User: What is the target, and where does the nanobody sit?

Reply: It is a transcriptional regulator, and the site is a patch of helices and adjoining loops. All structures and binding effects here are computer predictions, not measurements.

User: Here are the sequences, each numbered sequentially, without antibody numbering.

Target: MGRNHEKLHNNLEEHRKASGYTQQDLSLAADVSRKSINAIENGIYIPSTVLALKIAKTLNCTVEELFELPNLKKH

Starting nanobody: EVQLVESGGGLVQPGGSLRLSCAASGYTVSDFVNGWYRQAPGKGREFVAAISIRGGTDYADSVKGRFTISRDNSKNTVYLQMNSLRAEDTAVYYCAAVRPFTPPRWYWGQGTQVTVSS

Predicted complex (target, then binder):
């Protein structure tokens, strides 16, 4: 059994900061725990579809702007 | 229109307790994320506590174990129970309500003063 090294490319911190939010502010605005936001930004946790959509809508961007598969991105 | 009115602030000795209330009108408290922020003189506004739509709570590290956020849906009111108060807790406390998602809309009360002094 090999390790799963396939990880999401993660732009959450960049988009959060561009929106002027701390992790705690985003937690309230997205109704998502701060621990979840921190874990996602640090690459510890891959969000569910619902969670990813909540965060993207809160930040006024697309899920694809926040999360992308490695080596697939061309835009 | 959404309105938030804080009450329960005051002067208290170190080690004492206060209970802040945030009476909401124009929305149902259980439909919003509710929280408390505070601002000491000359400092930025600081997160204190939040209660999610589903009732989960979160606290700033500086207040964990001493403060408890709760809500009473029958009174449409959010509370902050503050125990074991310290001088560094001195601040104006603001109630906040957030309609999450698109776009998030933040509502704030006018604040209630809490002073912890010997």
């Amino acid at each position: 059994m090999g390790r799963n090294h396939e990880k999401l490319h993660n732009n959450l911190e960049e988009h959060r900061k561009a929106s002027g939010y701390t992790q705690q502010d985003l937690s309230l605005a997205a109704d998502v725990s701060r621990k979840s936001i921190n874990a996602i930004e640090n690459g510890i946790y891959i969000p569910s579809t619902v969670l990813a959509l909540k965060i993207a809508k809160t930040l006024n961007c697309t899920v694809e702007e926040l999360f992308e598969l490695p080596n697939l991105k061309k835009h | 229109e959404v309105q938030l009115v804080e009450s329960g602030g005051g002067l208290v000795q170190p080690g004492g307790s206060l209970r802040l209330s945030c009476a909401a009108s124009g929305y149902t408290v259980s439909d919003f994320v509710n929280g408390w922020y505070r601002q000491a003189p000359g400092k930025g506004r600081e997160f204190v506590a939040a209660i999610s739509i589903r009732g989960g709570t979160d606290y700033a590290d500086s207040v964990k174990g001493r403060f408890t956020i709760s809500r009473d849906n029958s009174k449409n009111t959010v509370y902050l129970q503050m125990n074991s108060l310290r001088a560094e807790d001195t601040a104006v406390y603001y109630c906040a309500a957030v309609r999450p998602f698109t776009p998030p809309r933040w509502y704030w009360g006018q604040g209630t003063q809490v002073t912890v002094s010997s």

Substitutions are always in the nanobody, their contact partners are in the target, and each round is compared with the incumbent, the best design so far.

Round one is proline 104 to leucine, in CDR3, where the proline rests against Ala29 and Thr58. True or false: this costs predicted binding.

Reply: True, it does. No reliable pose emerges, so the cause is unclear.

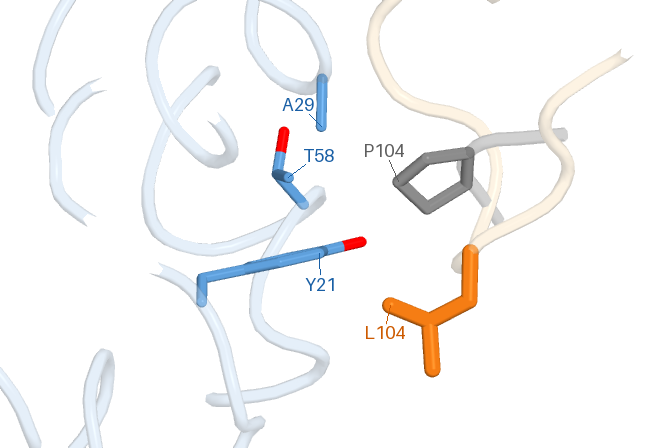
Proline 104 to leucine, overlaid on the earlier pose near Tyr21, Ala29 and Thr58, with the old side chain gray, the new orange and target residues blue. Here and below, any dashes link polar atoms that lie close in one sampled model; the text goes by what most predictions agree on, which may be fewer bonds.

User: Next is tryptophan 106 to phenylalanine. This CDR3 ring covers Asp25, Leu28 and Ala29. Is it correct that the variant outperforms the incumbent?

Reply: Incorrect; it is predicted to underperform. Its pose is uncertain, though a smaller ring may cover less of that helix.

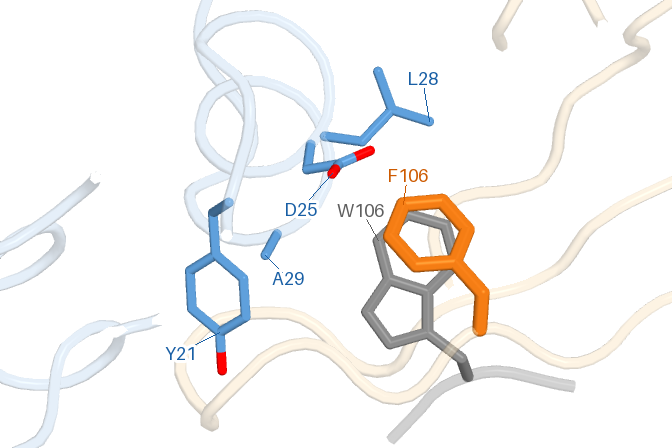
Tryptophan 106 to phenylalanine, near Asp25, Leu28 and Ala29.

User: Consider valine 98 to isoleucine, phenylalanine 101 to tryptophan and tryptophan 106 to isoleucine, all in CDR3. Val98 touches Leu28 and Ala29; Phe101 touches Ala30 and Lys54, with a backbone hydrogen bond to Ala29. Do they impair binding?

Reply: Yes, severely, in the prediction. Three packing residues change together and no dependable pose results, so blame cannot be assigned.

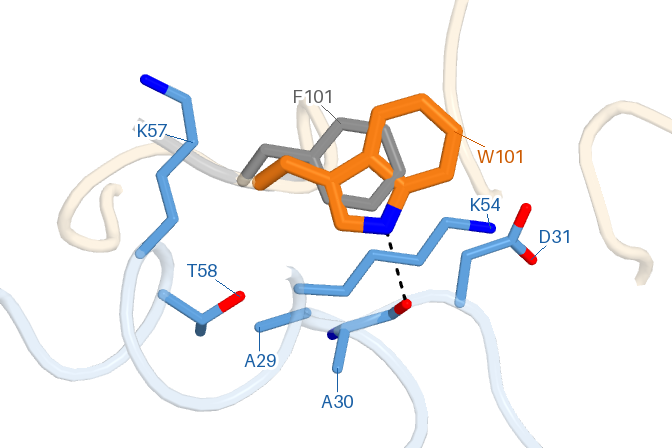
Phenylalanine 101 to tryptophan, near Ala29, Ala30 and Lys54.

User: I'm tempted to skip isoleucine 53 to threonine, aspartate 58 to glutamate and tryptophan 106 to proline. In CDR2, Ile53 touches Asp31 and Asp58 hydrogen-bonds to Gln24. Would I miss a better binder?

Reply: No, predicted binding declines. The placement is unreliable, but losing the ring at 106 could contribute.

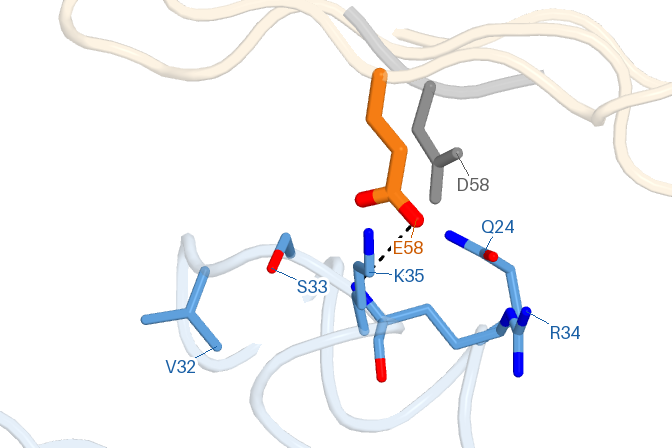
Aspartate 58 to glutamate, near Gln24 and Arg34.

User: What about isoleucine 53 to phenylalanine, proline 100 to serine and phenylalanine 101 to tyrosine? Pro100, in CDR3, lies against Ala30 and Asp31. Does binding strengthen?

Reply: No, it is predicted to weaken sharply. Without a trustworthy pose, the cause stays open.

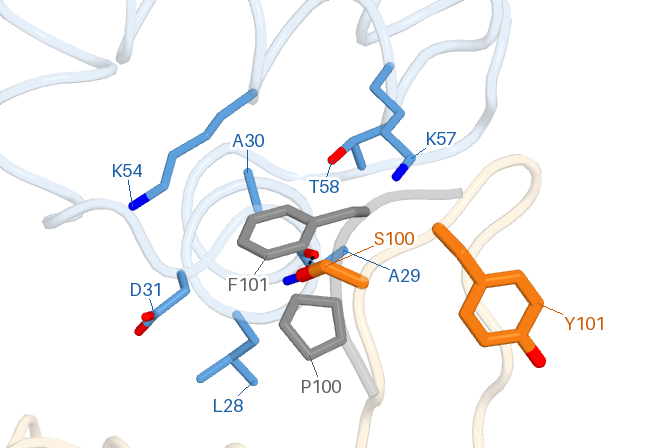
Phenylalanine 101 to tyrosine and proline 100 to serine, near Ala30, Asp31 and Lys54.

User: True or false: phenylalanine 101 to leucine alone, replacing the ring against Ala30 and Lys54, costs binding.

Reply: False; predicted binding is retained, and the incumbent stays. Leucine loses Ala30 but keeps Lys54 and the backbone bond to Ala29, which apparently needs no ring.

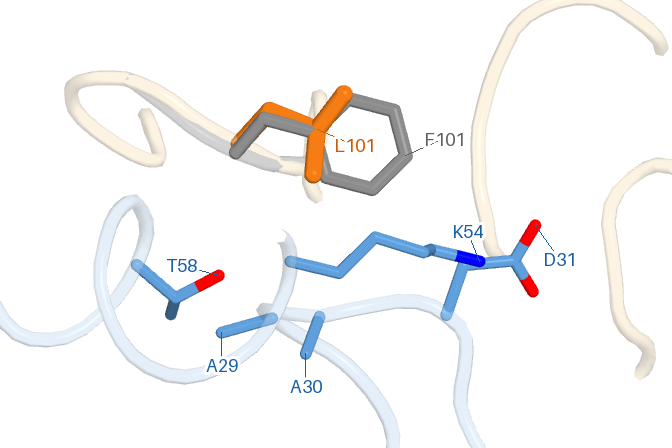
Phenylalanine 101 to leucine, near Ala29, Ala30 and Lys54.

User: Now take aspartate 58 to glutamate, phenylalanine 101 to tyrosine and arginine 105 to glycine. The first two alter the Gln24 and Lys54 contacts; Arg105, in CDR3, has no steady partner. Is it correct that this beats the incumbent?

Reply: Correct; it is predicted to, and all three carry forward. Glu58 keeps Gln24 and also hydrogen-bonds to the Arg34 backbone, plausibly through its extra length. Tyr101 adds packing against Lys57, Gly105 has no steady contact, and Pro100 loses Ala30. The credit cannot be divided.

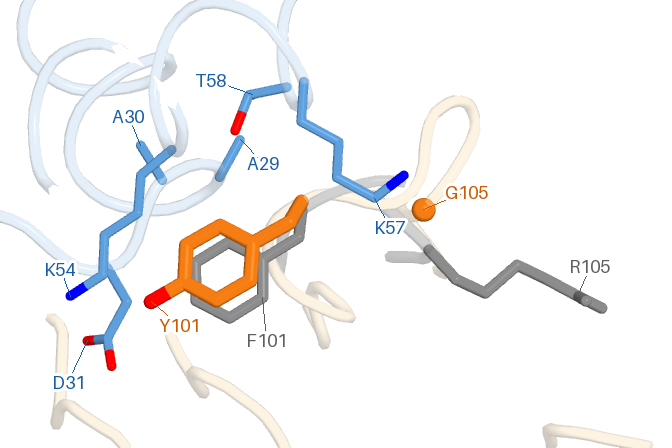
Phenylalanine 101 to tyrosine and arginine 105 to glycine, with Ala29, Lys54 and Lys57.

User: Do arginine 54 to serine, arginine 99 to lysine and tryptophan 106 to phenylalanine impair binding? Arg54, in CDR2, has no steady partner, and Arg99, in CDR3, grazes Ala29. Trp106 now also touches and hydrogen-bonds to Tyr21.

Reply: No; predicted binding is intact, and the incumbent stands. Ser54 and Lys99 make no lasting contacts. Phe106 loses the hydrogen bond and Ala29 but still covers Tyr21, Asp25 and Leu28, which seems sufficient in this background.

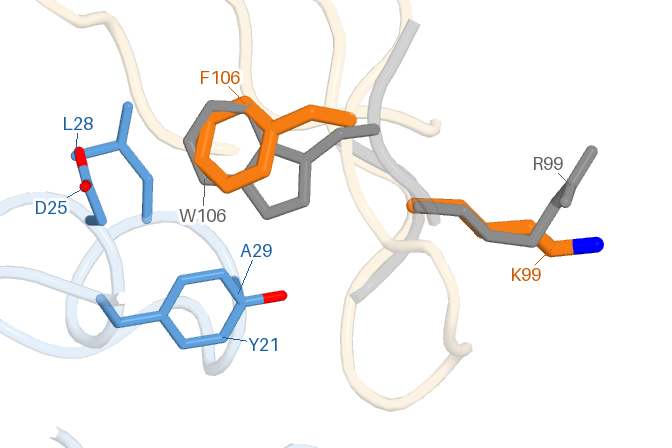
Tryptophan 106 to phenylalanine and arginine 99 to lysine, with Tyr21, Asp25 and Leu28.

User: Would skipping serine 52 to aspartate with isoleucine 53 to leucine mean missing a better binder? In CDR2, Ser52 brushes Asp31 and Ile53 rests on it.

Reply: No, predicted binding is about the same, so neither is kept. Leu53 preserves the packing. Asp52 brings like charge near Asp31 and Glu58 loses its Arg34 bond, with no evident net penalty.

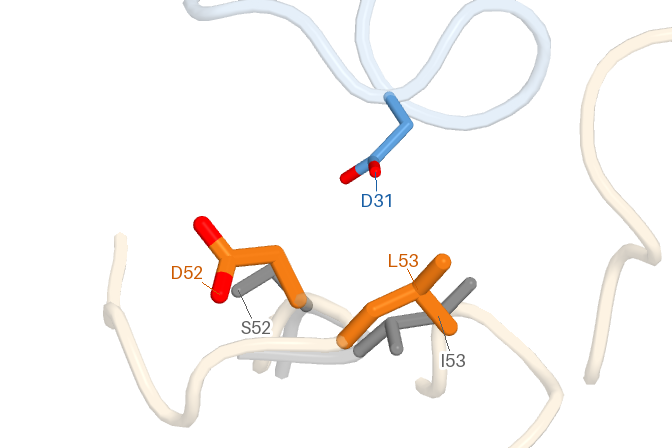
Isoleucine 53 to leucine and serine 52 to aspartate, near Asp31.

User: Does proline 100 to tryptophan, where the proline touches Asp31, bring stronger binding?

Reply: No, predicted binding falls steeply. No convincing pose forms; the bulky ring may not fit, or the loop may need proline's rigidity.

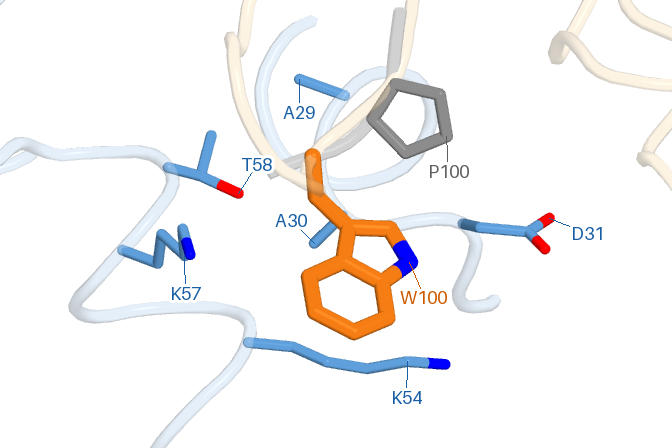
Proline 100 to tryptophan, near Ala30 and Asp31.

User: True or false: valine 98 to glycine, proline 100 to histidine and proline 103 to glutamate cost binding. In CDR3, these touch Leu28 and Ala29, Asp31, and Thr58 and Asn60, respectively.

Reply: True, with a large predicted loss. The pose is unresolved, but removing valine's packing and two prolines could loosen the loop.

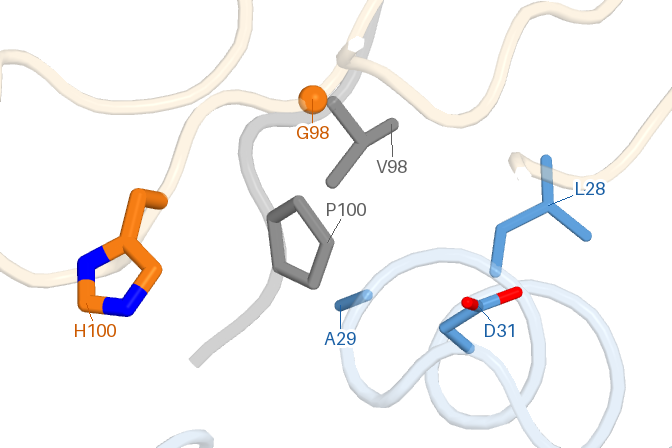
Proline 100 to histidine and valine 98 to glycine, overlaid on the earlier pose near Leu28, Ala29 and Asp31.

User: Ala50, in CDR2, touches Leu28. Is it correct that alanine 50 to threonine outperforms the incumbent?

Reply: Incorrect; the prediction is on par, so alanine stays. Threonine keeps that contact, suggesting room for a slightly larger side chain.

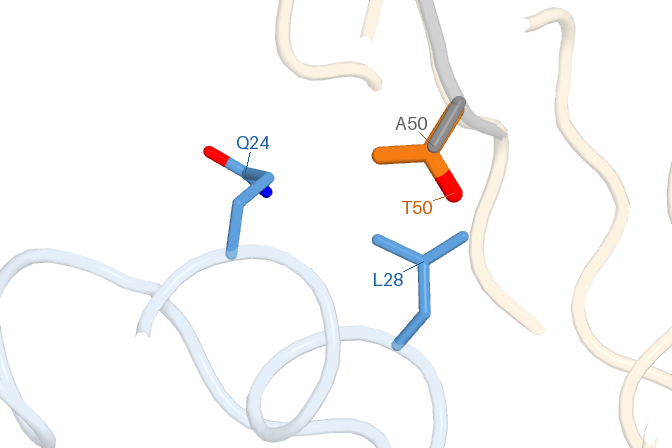
Alanine 50 to threonine, near Gln24 and Leu28.

User: Does isoleucine 53 to threonine alone, at the Asp31 contact, impair binding?

Reply: No, it improves predicted binding and becomes the incumbent. Thr53 still touches Asp31 and now hydrogen-bonds to it through both side chain and backbone. A hydroxyl probably suits that carboxylate better than hydrocarbon does, even though the binder's Arg54 now lies near the target's like-charged Lys54.

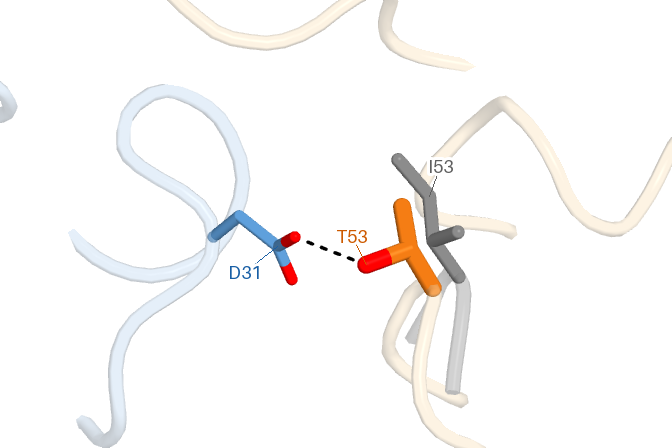
Isoleucine 53 to threonine, beside Asp31.

User: I'm tempted to drop threonine 53 to phenylalanine, valine 98 to glutamate and tyrosine 101 to leucine. These hold Asp31, Leu28 and Ala29, and the patch around Lys54 and Lys57, respectively. Would I miss an improvement?

Reply: No, predicted binding drops heavily. There is no secure pose, but losing the hydroxyl at 53 and putting charge against Leu28 are plausible causes.

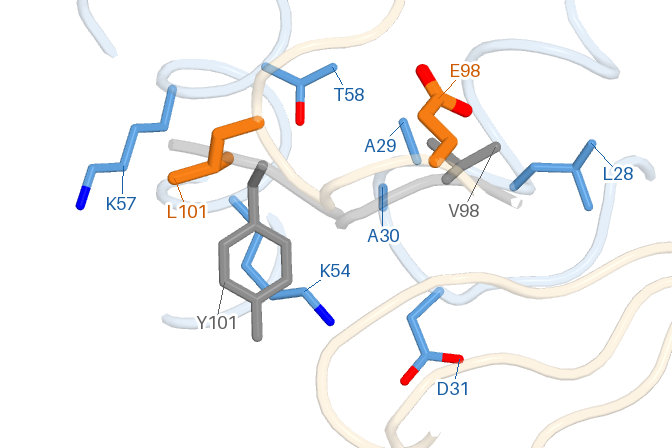
Tyrosine 101 to leucine and valine 98 to glutamate, near Leu28, Ala29 and Lys54.

User: Do serine 52 to arginine, tyrosine 101 to valine and tryptophan 106 to methionine strengthen binding? Ser52 grazes Asp31, Tyr101 spans Ala30 to the two lysines, and Trp106 covers Tyr21, Asp25, Leu28 and Ala29.

Reply: No, predicted binding is far weaker. Arg52 gains a salt bridge to Asp31 and hydrogen bonds to Ser27, and Val101 keeps tyrosine's partners. But Met106 only skims Asp25, and Thr53 loses its packing and backbone bond to Asp31. Those losses probably outweigh the gains.

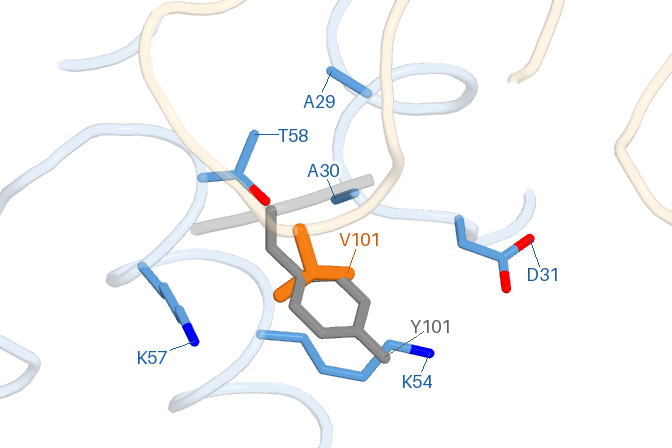
Tyrosine 101 to valine, near Ala30, Lys54 and Lys57.

User: True or false: proline 104 to glutamate with tryptophan 106 to phenylalanine costs binding. Pro104 touches Ala29 and Thr58, and Trp106 hydrogen-bonds to Tyr21 beside its packing.

Reply: False; the pair gains predicted binding and becomes the incumbent. Glu104 merely brushes Tyr21, Phe106 covers Tyr21, Asp25 and Leu28, and Pro100 leaves Asp31. The binder's Arg54 is no longer close to the target's Lys54, which may help, but the contacts do not clearly explain the gain.

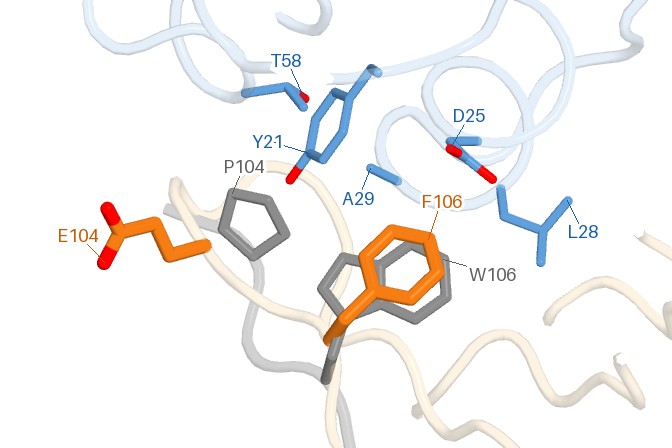
Tryptophan 106 to phenylalanine and proline 104 to glutamate, with Tyr21, Asp25 and Leu28.

User: Consider arginine 54 to serine, glutamate 104 to arginine and glycine 105 to leucine. Arg54 now salt-bridges Asp31 and hydrogen-bonds to its backbone; the others graze Tyr21. Is it correct that this outperforms the incumbent?

Reply: Incorrect; it is predicted to do far worse. Ser54 loses both bonds, Arg104 makes a backbone hydrogen bond to Tyr21, Leu105 skims it, and Pro100 regains Asp31. Serine was tolerated when Arg54 had no partner, so the lost salt bridge may matter, though it is not isolated.

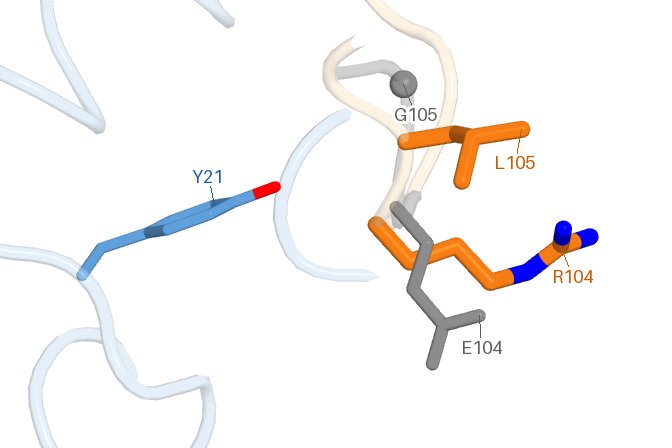
Glutamate 104 to arginine and glycine 105 to leucine, near Tyr21.

User: Do valine 98 to arginine and phenylalanine 106 to arginine impair binding? Both old residues touch Leu28, with Val98 also on Ala29 and Phe106 on Tyr21 and Asp25.

Reply: Yes, greatly, in the prediction. Arg106 salt-bridges Asp25 and Arg98 keeps Ala29, but both leave Leu28. The binder's framework Tyr37 also loses Leu28 and its Asp25 hydrogen bond. A salt bridge seems poor compensation for uncovering that leucine.

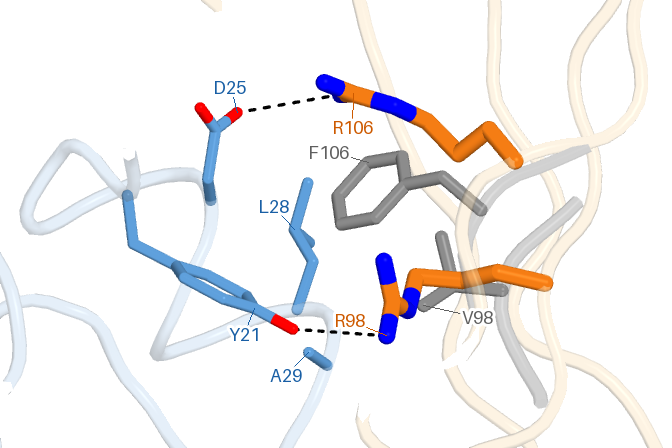
Phenylalanine 106 to arginine and valine 98 to arginine, near Asp25, Leu28 and Ala29.

User: Would dropping proline 103 to glycine, where the proline touches Asn60, mean missing a better binder?

Reply: No, predicted binding declines. Gly103 makes a backbone hydrogen bond to Asn60 and Pro100 regains Asp31, but Glu58 loses Ser33 and Arg34. A more flexible loop may shift the whole fit.

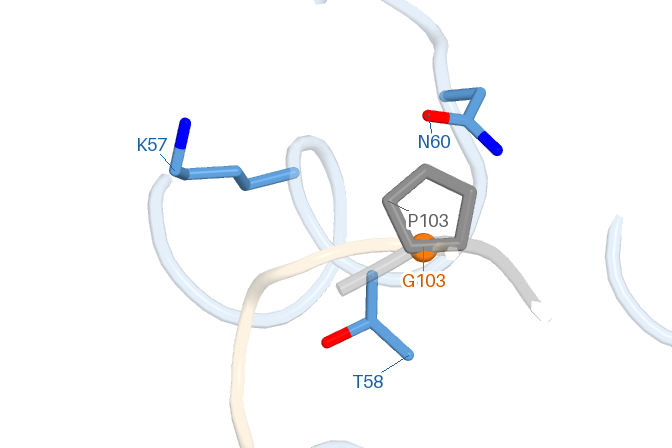
Proline 103 to glycine, near Thr58 and Asn60.

User: Which design is best overall?

Reply: The incumbent from round sixteen, carrying Thr53, Glu58, Tyr101, Glu104, Gly105 and Phe106. It has a confident modelled interface and is predicted to bind far better than the start.

Final nanobody: EVQLVESGGGLVQPGGSLRLSCAASGYTVSDFVNGWYRQAPGKGREFVAAISTRGGTEYADSVKGRFTISRDNSKNTVYLQMNSLRAEDTAVYYCAAVRPYTPEGFYWGQGTQVTVSS

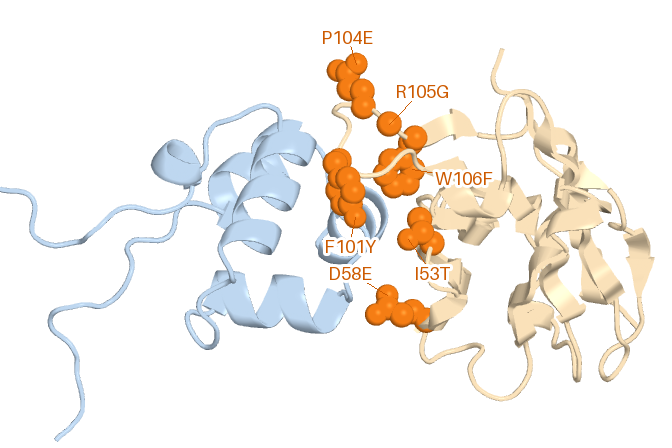
The final complex, with target pale blue, binder pale orange and side chains differing from the start as orange spheres.

User: What does this target want from a binder?

Reply: The predictions favor enclosing target Leu28 with nonpolar and aromatic side chains: the binder's Val33, Tyr37, Phe47, Ala50, Val98 and Phe106. Target Asp31 suits hydrogen-bond donors and positive charge, supplied by Thr53 and Arg54. Glu58 reaches target Gln24 and the Arg34 backbone. Tyr101 bonds to the backbone of target Ala29 and lies against Lys54 and Lys57, although leucine matched phenylalanine there.

They also favor keeping prolines at binder positions 100 and 103 and an aromatic ring at 106. They disfavor bulk at 100 and trading the packing around Leu28 for charge, though the evidence at 98 and against non-aromatic residues at 106 comes only from combined substitutions.